User: The target is the high-potential iron-sulfur protein from Burkholderiales.

Target sequence: MPMPPITRRRIVQIMPLLGAGLAGAQTQSLLQESDDEAKAVAYHADAAKVDPKKHAQYAKGQTCANCGLYAPDGDKPSGGCGLFYGKDVLAKAWCNAWVKKTG

Starting minibinder: SSEDEELYARAFREIERLLRKFPRDVQERILRKMEKMPVSKAGRMERFRHAFSKVAEVGSPELAEKAADVYLPS

Folding the sequences together gives this model.
């Protein structure tokens, strides 16, 4: 449930619907390694740069692309992650919350 | 505001419901952190609820703790 089912619309009408057609579906910011949320789980934008001596749970081949929390966005190099509300992650990235897909 | 109070309370209750599937010590640790979050942070509690609903589908206590680390005060 990416957003609460809130029906209250913004009543400020100065730029009322410039984003008609852009609202919601196309714009999620990309998680950055410098973000506090990213640091909390040691997010690396490139899994190849993960130091296995520093991250004992890391195993070669683990990326967001094969993580159980990842939501692909077609063939794009990034997609959604269940852990990070409102932000996308790179498919080639990794974090220490990585989990194997089930099923 | 009353909107914040309602959002916070609803999110808090749903997280409590999802927590029931986890070991008791995990529930207690996460609840303690949630109780530190003021109502003024209702939006952050709701973002945690959303992430936790996905985490709870996985069912890993370790992942639950990591999700709490992302969103909740220590």
């Amino acid at each position: 449930m990416p957003m609460p089912p809130i029906t209250r619309r913004r009543i400020v009408q100065i730029m009322p619907l410039l984003g008609a057609g852009l609202a919601g579906a196309q714009t999620q910011s990309l998680l950055q390694e410098s973000d506090d949320e990213a640091k909390a789980v040691a997010y690396h934008a490139d899994a190849a740069k993960v130091d296995p001596k520093k991250h004992a749970q890391y195993a070669k081949g683990q990326t967001c692309a094969n993580c159980g929390l990842y939501a692909p966005d077609g063939d794009k190099p990034s997609g959604g992650c269940g852990l990070f509300y409102g932000k996308d992650v790179l498919a080639k990235a990794w974090c220490n919350a990585w989990v194997k897909k089930t099923g | 505001s009353s909107e914040d109070e309602e959002l916070y309370a609803r999110a808090f209750r749903e997280i409590e419901r999802l927590l029931r599937k986890f070991p008791r010590d995990v529930q207690e640790r996460i609840l303690r952190k949630m109780e530190k979050m003021p109502v003024s942070k209702a939006g952050r509690m709701e973002r945690f609820r959303h992430a936790f609903s996905k985490v709870a589908e996985v069912g890993s206590p370790e992942l639950a703790e990591k999700a709490a680390d992302v969103y909740l005060p220590s």

Expert: All structures and outcomes discussed here are a model's predictions, plausible but never measured.

User: Does A51S cost us anything in binding to the target?

Expert: No, it gains predicted binding. In the binder's third helix, A51 rests against target L83. Serine stays small but adds a hydroxyl, and it hydrogen-bonds to the backbone of target G82 and L83, which probably explains the gain. This variant becomes the parent.

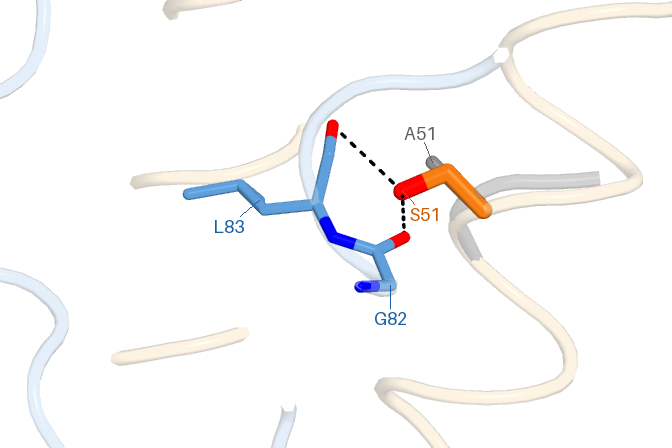
A51S beside target G82 and L83, with the old side chain gray, the new one orange and target residues blue. Here and below, any dashes link polar atoms that lie close in one sampled model; the discussion ignores those that don't recur across predictions.

User: Does G43E/E62K improve complementarity at the interface?

Expert: No, predicted binding is about the same, so the parent stays. Position 43 in helix 3 has no lasting target contact either way, and position 62 in helix 4 goes from none to grazing target Q57 and N96. Binder L63 picks up target V99, while binder K66 loses its hydrogen bond to the target's N96 backbone, changes that may offset each other.

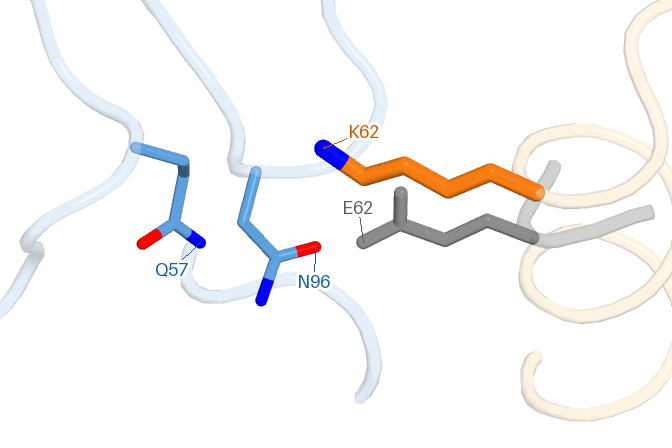
E62K with target Q57 and N96.

User: Is the Y71D variant a stronger binder?

Expert: No, it's predicted to be far weaker. Y71, in helix 4, hydrogen-bonds to the backbone of target L83 and Y85. Aspartate only brushes target E37, and the binder sits differently. It is probably too short to reach that backbone.

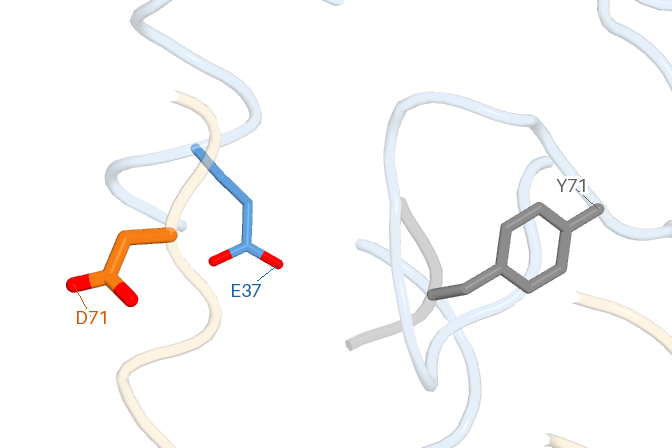
Y71D near target E37, with the old binder overlaid on the new pose.

User: Does D69E/Y71E cost us any binding?

Expert: Yes, the predicted loss is large. In the parent, D69 in helix 4 just skims target A40, while Y71 bonds to the target backbone. The variant has no reliable placement, so its contacts are unknown. Losing tyrosine is a likely cause, given Y71D, but D69E may contribute.

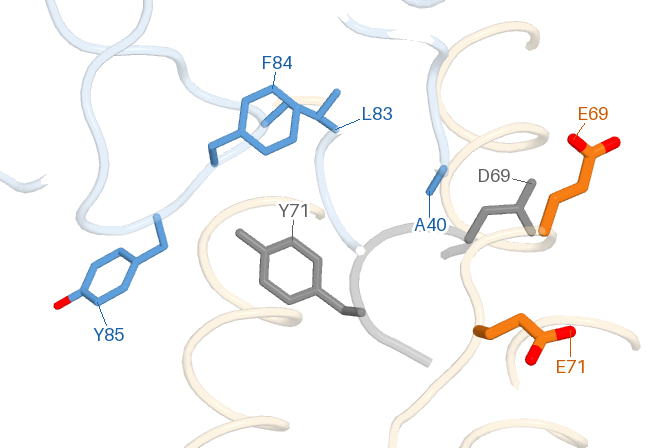
D69E/Y71E overlaid on the parent's pose, with target A40, L83, F84 and Y85.

User: Does K66E improve the fit to the target?

Expert: No, modelled binding worsens sharply. K66, in helix 4, lies against target N96 and A97 and hydrogen-bonds to N96, including its backbone. With glutamate, the binder cannot be placed with confidence. A shorter, negative side chain may be unwelcome at a site that includes the acidic target E37.

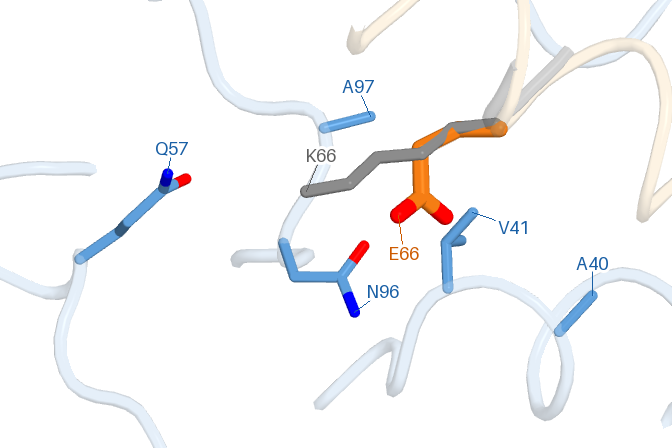
K66E overlaid on the parent's pose, with target V41, Q57, N96 and A97.

User: Is K66E/A67T a stronger binder?

Expert: No, it's expected to be much weaker. The same charge reversal now comes with a branched residue replacing binder A67, which lightly touches target L83. Again no dependable pose emerges. K66E alone does similar damage, so all we learn about threonine is that it offers no rescue.

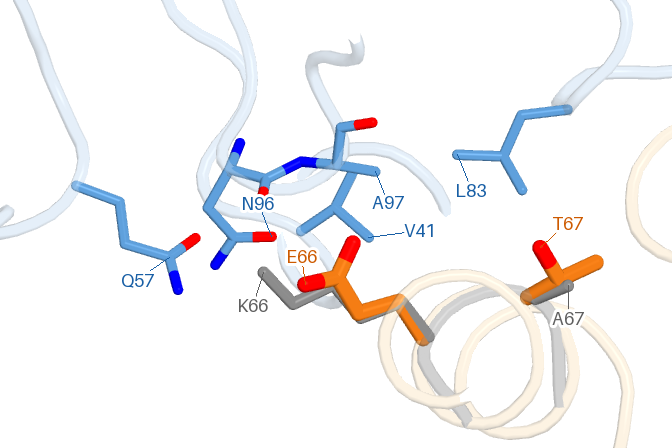
K66E/A67T overlaid on the parent's pose, with target L83, N96 and A97.

User: Do we give up any binding with L63K/D69E?

Expert: Yes, a great deal of predicted binding is lost. L63, in helix 4, nestles against target L69 and A97, whereas binder D69 hardly meets target A40. The variant's position is uncertain. Putting a charge against a nonpolar patch may be the trouble, though neither edit is tested alone.

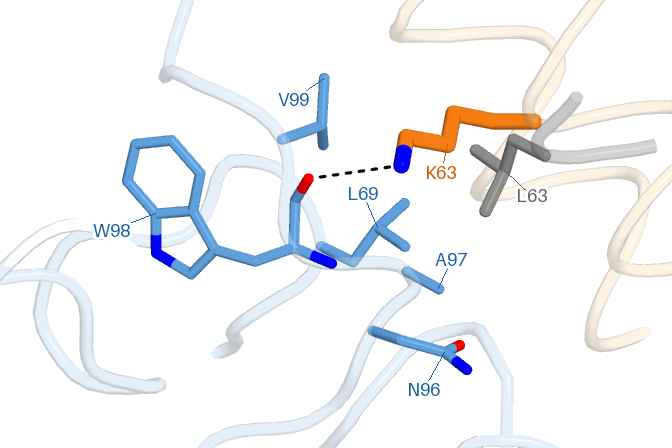
L63K with target L69, N96, A97, W98 and V99.

User: Does S51N improve complementarity with the target?

Expert: No, computed binding is far worse. The parent's serine bonds to the backbone of target G82 and L83, but asparagine leaves the model without a convincing arrangement. Asparagine can also form hydrogen bonds, so its extra size is the likelier problem.

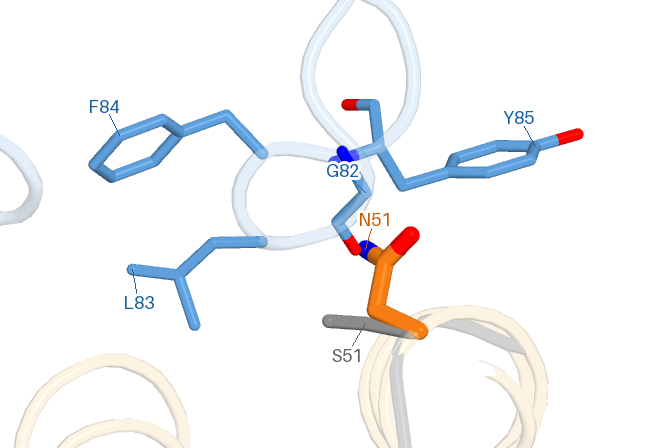
S51N overlaid on the parent's pose, with target G82 through Y85.

User: Does the E62L/Y71W variant bind more strongly?

Expert: No, far more weakly, by prediction. Position 62 makes no stable contact before or after. Tryptophan at 71 leans on target E37 and F84 and keeps a backbone hydrogen bond to L83, but lacks tyrosine's bond to Y85. Binder L63 also gains target V99. The added packing may not repay the missing bond, although E62L could share the blame.

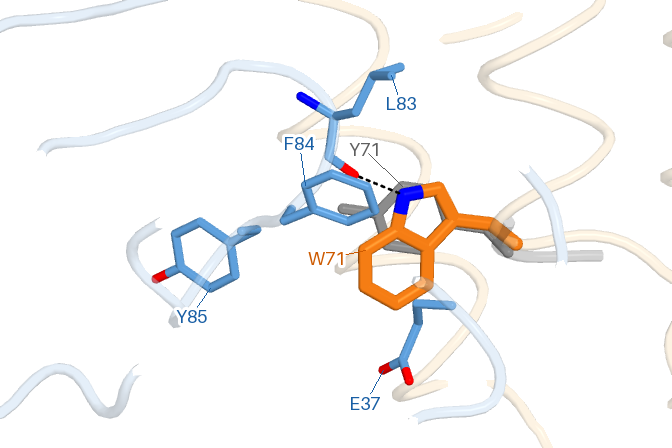
Y71W with target E37, L83, F84 and Y85.

User: Does K54F/L63A cost us anything in binding?

Expert: No, predicted binding improves, and this becomes the parent. In helix 3, K54 lies against target G82, while phenylalanine also reaches I6, R10 and I11. Alanine at 63 gives up leucine's packing against target L69 and A97, only grazing L83 and A97.

The pose shifts. Binder H50 meets target I11, and binder E57 gains target M3 and a salt bridge to R10. Binder K66 loses its hydrogen bonds to target N96, and binder V70 leaves target L83. Engaging the target's N-terminal stretch seems to outweigh these losses, but the credit belongs to the pair of edits.

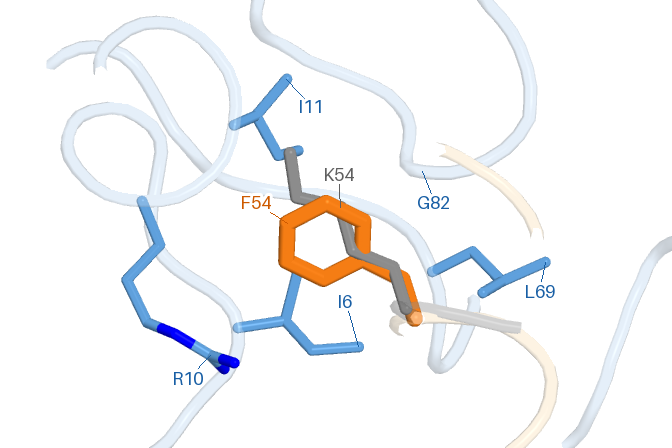
K54F with target I6, R10, I11 and G82, the old binder overlaid on the new pose.

User: Does R47Y/E62D make the interface more complementary?

Expert: No, modelled binding drops steeply. Tyrosine at 47, in helix 3, rests on target Y85 as arginine does, and aspartate at 62 gains a faint touch of target N96. As the pose shifts, binder K66 gains target V41 and a bond to the N96 backbone. However, binder H50 loses target I11, binder F54 loses target R10, and binder S51 loses its bond to target L83. Loosening helix 3 may be the cost, whichever edit causes it.

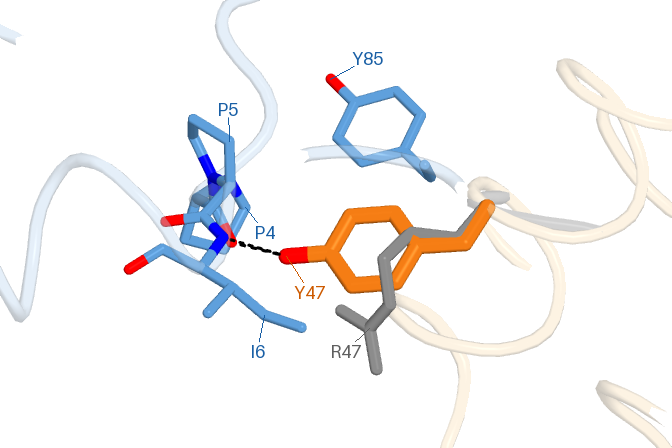
R47Y with target P4, P5, I6 and Y85, the old binder overlaid on the new pose.

User: Is S51T/Y71V a stronger binder?

Expert: No, it's predicted to be much weaker, and it adopts another pose. Threonine at 51 contacts target G82 and keeps that backbone bond, but loses serine's hold on L83. Valine at 71 has no persistent contact, so the bonds to target L83 and Y85 vanish. Both edits plausibly loosen the grip on this loop.

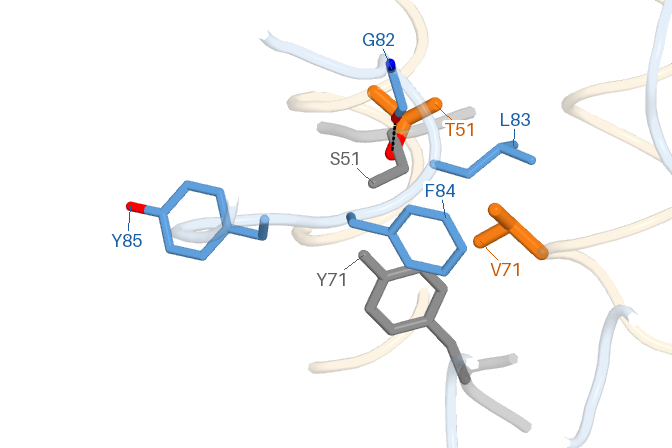
S51T/Y71V with target G82 through Y85.

User: Is there a binding cost to L31R/E62N?

Expert: No, there is a predicted gain, and both edits pass into the parent. Position 31, in helix 2, has no regular target contact as either residue. Asparagine at 62 hydrogen-bonds to the backbone of target N96, where glutamate has no lasting partner. That bond is a plausible reason, though an indirect effect of L31R remains possible.

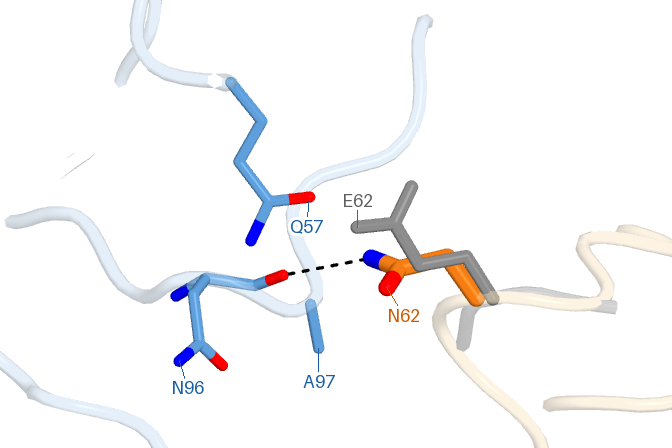
E62N with target Q57, N96 and A97.

User: Does E57D/S60F improve the fit at the interface?

Expert: No, expected binding worsens greatly, with no trustworthy pose. In the parent, E57 in helix 3 contacts target M3 and forms a salt bridge with R10, while the binder's loop residue S60 sits against target V99. Aspartate may fall short of the arginine, or phenylalanine may crowd the valine.

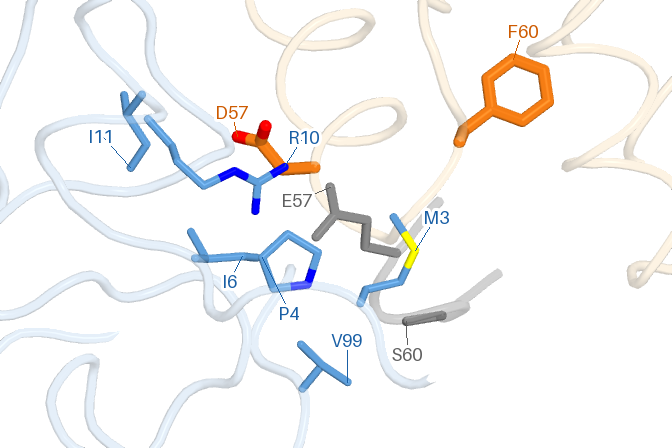
E57D/S60F overlaid on the parent's pose, with target M3, R10 and V99.

User: Is the R49Q/S51Y variant a stronger binder?

Expert: No, it's computed to be far weaker. Position 49, in helix 3, has no consistent target contact either way. Tyrosine at 51 lies against target Y85 in a different pose, without serine's bonds to G82 and L83. The ring is probably too bulky, in line with S51N, though R49Q is not cleared.

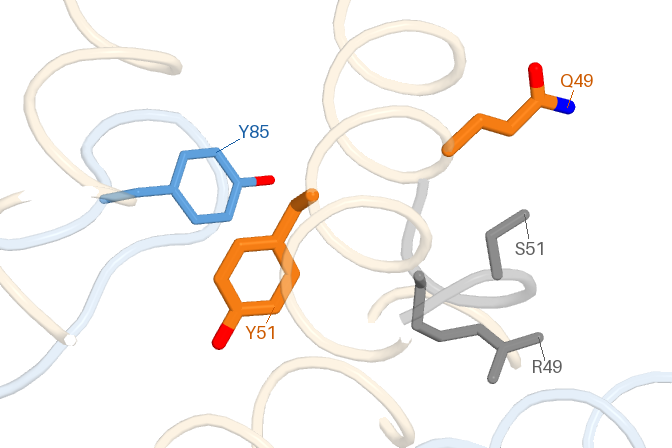
R49Q/S51Y with target Y85, the old binder overlaid on the new pose.

User: Does R49Q/A67G cost us any binding?

Expert: Yes, predicted binding falls heavily, and the binder's placement is unresolved. In the parent, R49 has no steady partner on the target and A67 only brushes target L83, so contacts don't explain the loss. Glycine may destabilize helix 4, or R49 may support the binder's fold.

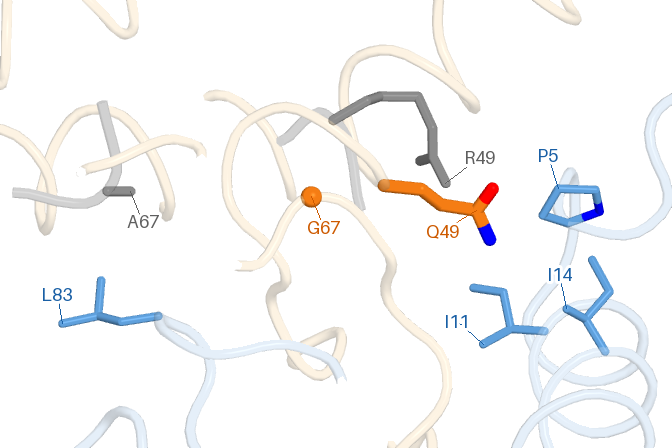
R49Q/A67G with target P5, I11, I14 and L83.

User: Which design comes out best overall?

Expert: The one carrying L31R/A51S/K54F/E62N/L63A. It is predicted to bind far better than the starting design, with a confidently modelled interface.

Final sequence: SSEDEELYARAFREIERLLRKFPRDVQERIRRKMEKMPVSKAGRMERFRHSFSFVAEVGSPNAAEKAADVYLPS

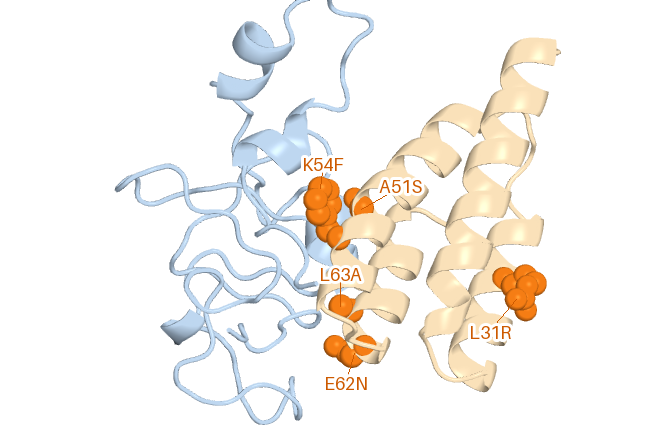
The final complex, with the target pale blue, the binder pale orange and side chains that differ from the start as orange spheres.

User: What does this target want from a binder?

Expert: The predictions favor hydrogen bonds to the backbone of the target loop from G82 to Y85, made by a small serine at binder position 51 and a long-reaching tyrosine at 71. Binder R47 and H50 add packing against target Y85.

They also favor engaging the target's N-terminal stretch, with an aromatic binder F54 against target I6, R10 and I11, binder H50 bonding to the I11 backbone, and an acidic binder E57 pairing with target R10. Elsewhere, binder V58 and S60 cover target V99, the neutral amide of binder N62 suits target N96, binder K66 lies along target N96 and A97, and binder V70 meets target E37. The gains with F54 and N62 come alongside A63 and R31 respectively, so those pairs are best kept together.

The predictions argue against enlarging binder S51, replacing Y71 or making position 66 acidic. Less certainly, since the evidence comes from paired edits, they discourage tyrosine at 47, a shorter acid at 57, bulk at 60, lysine at 63 and glycine at 67.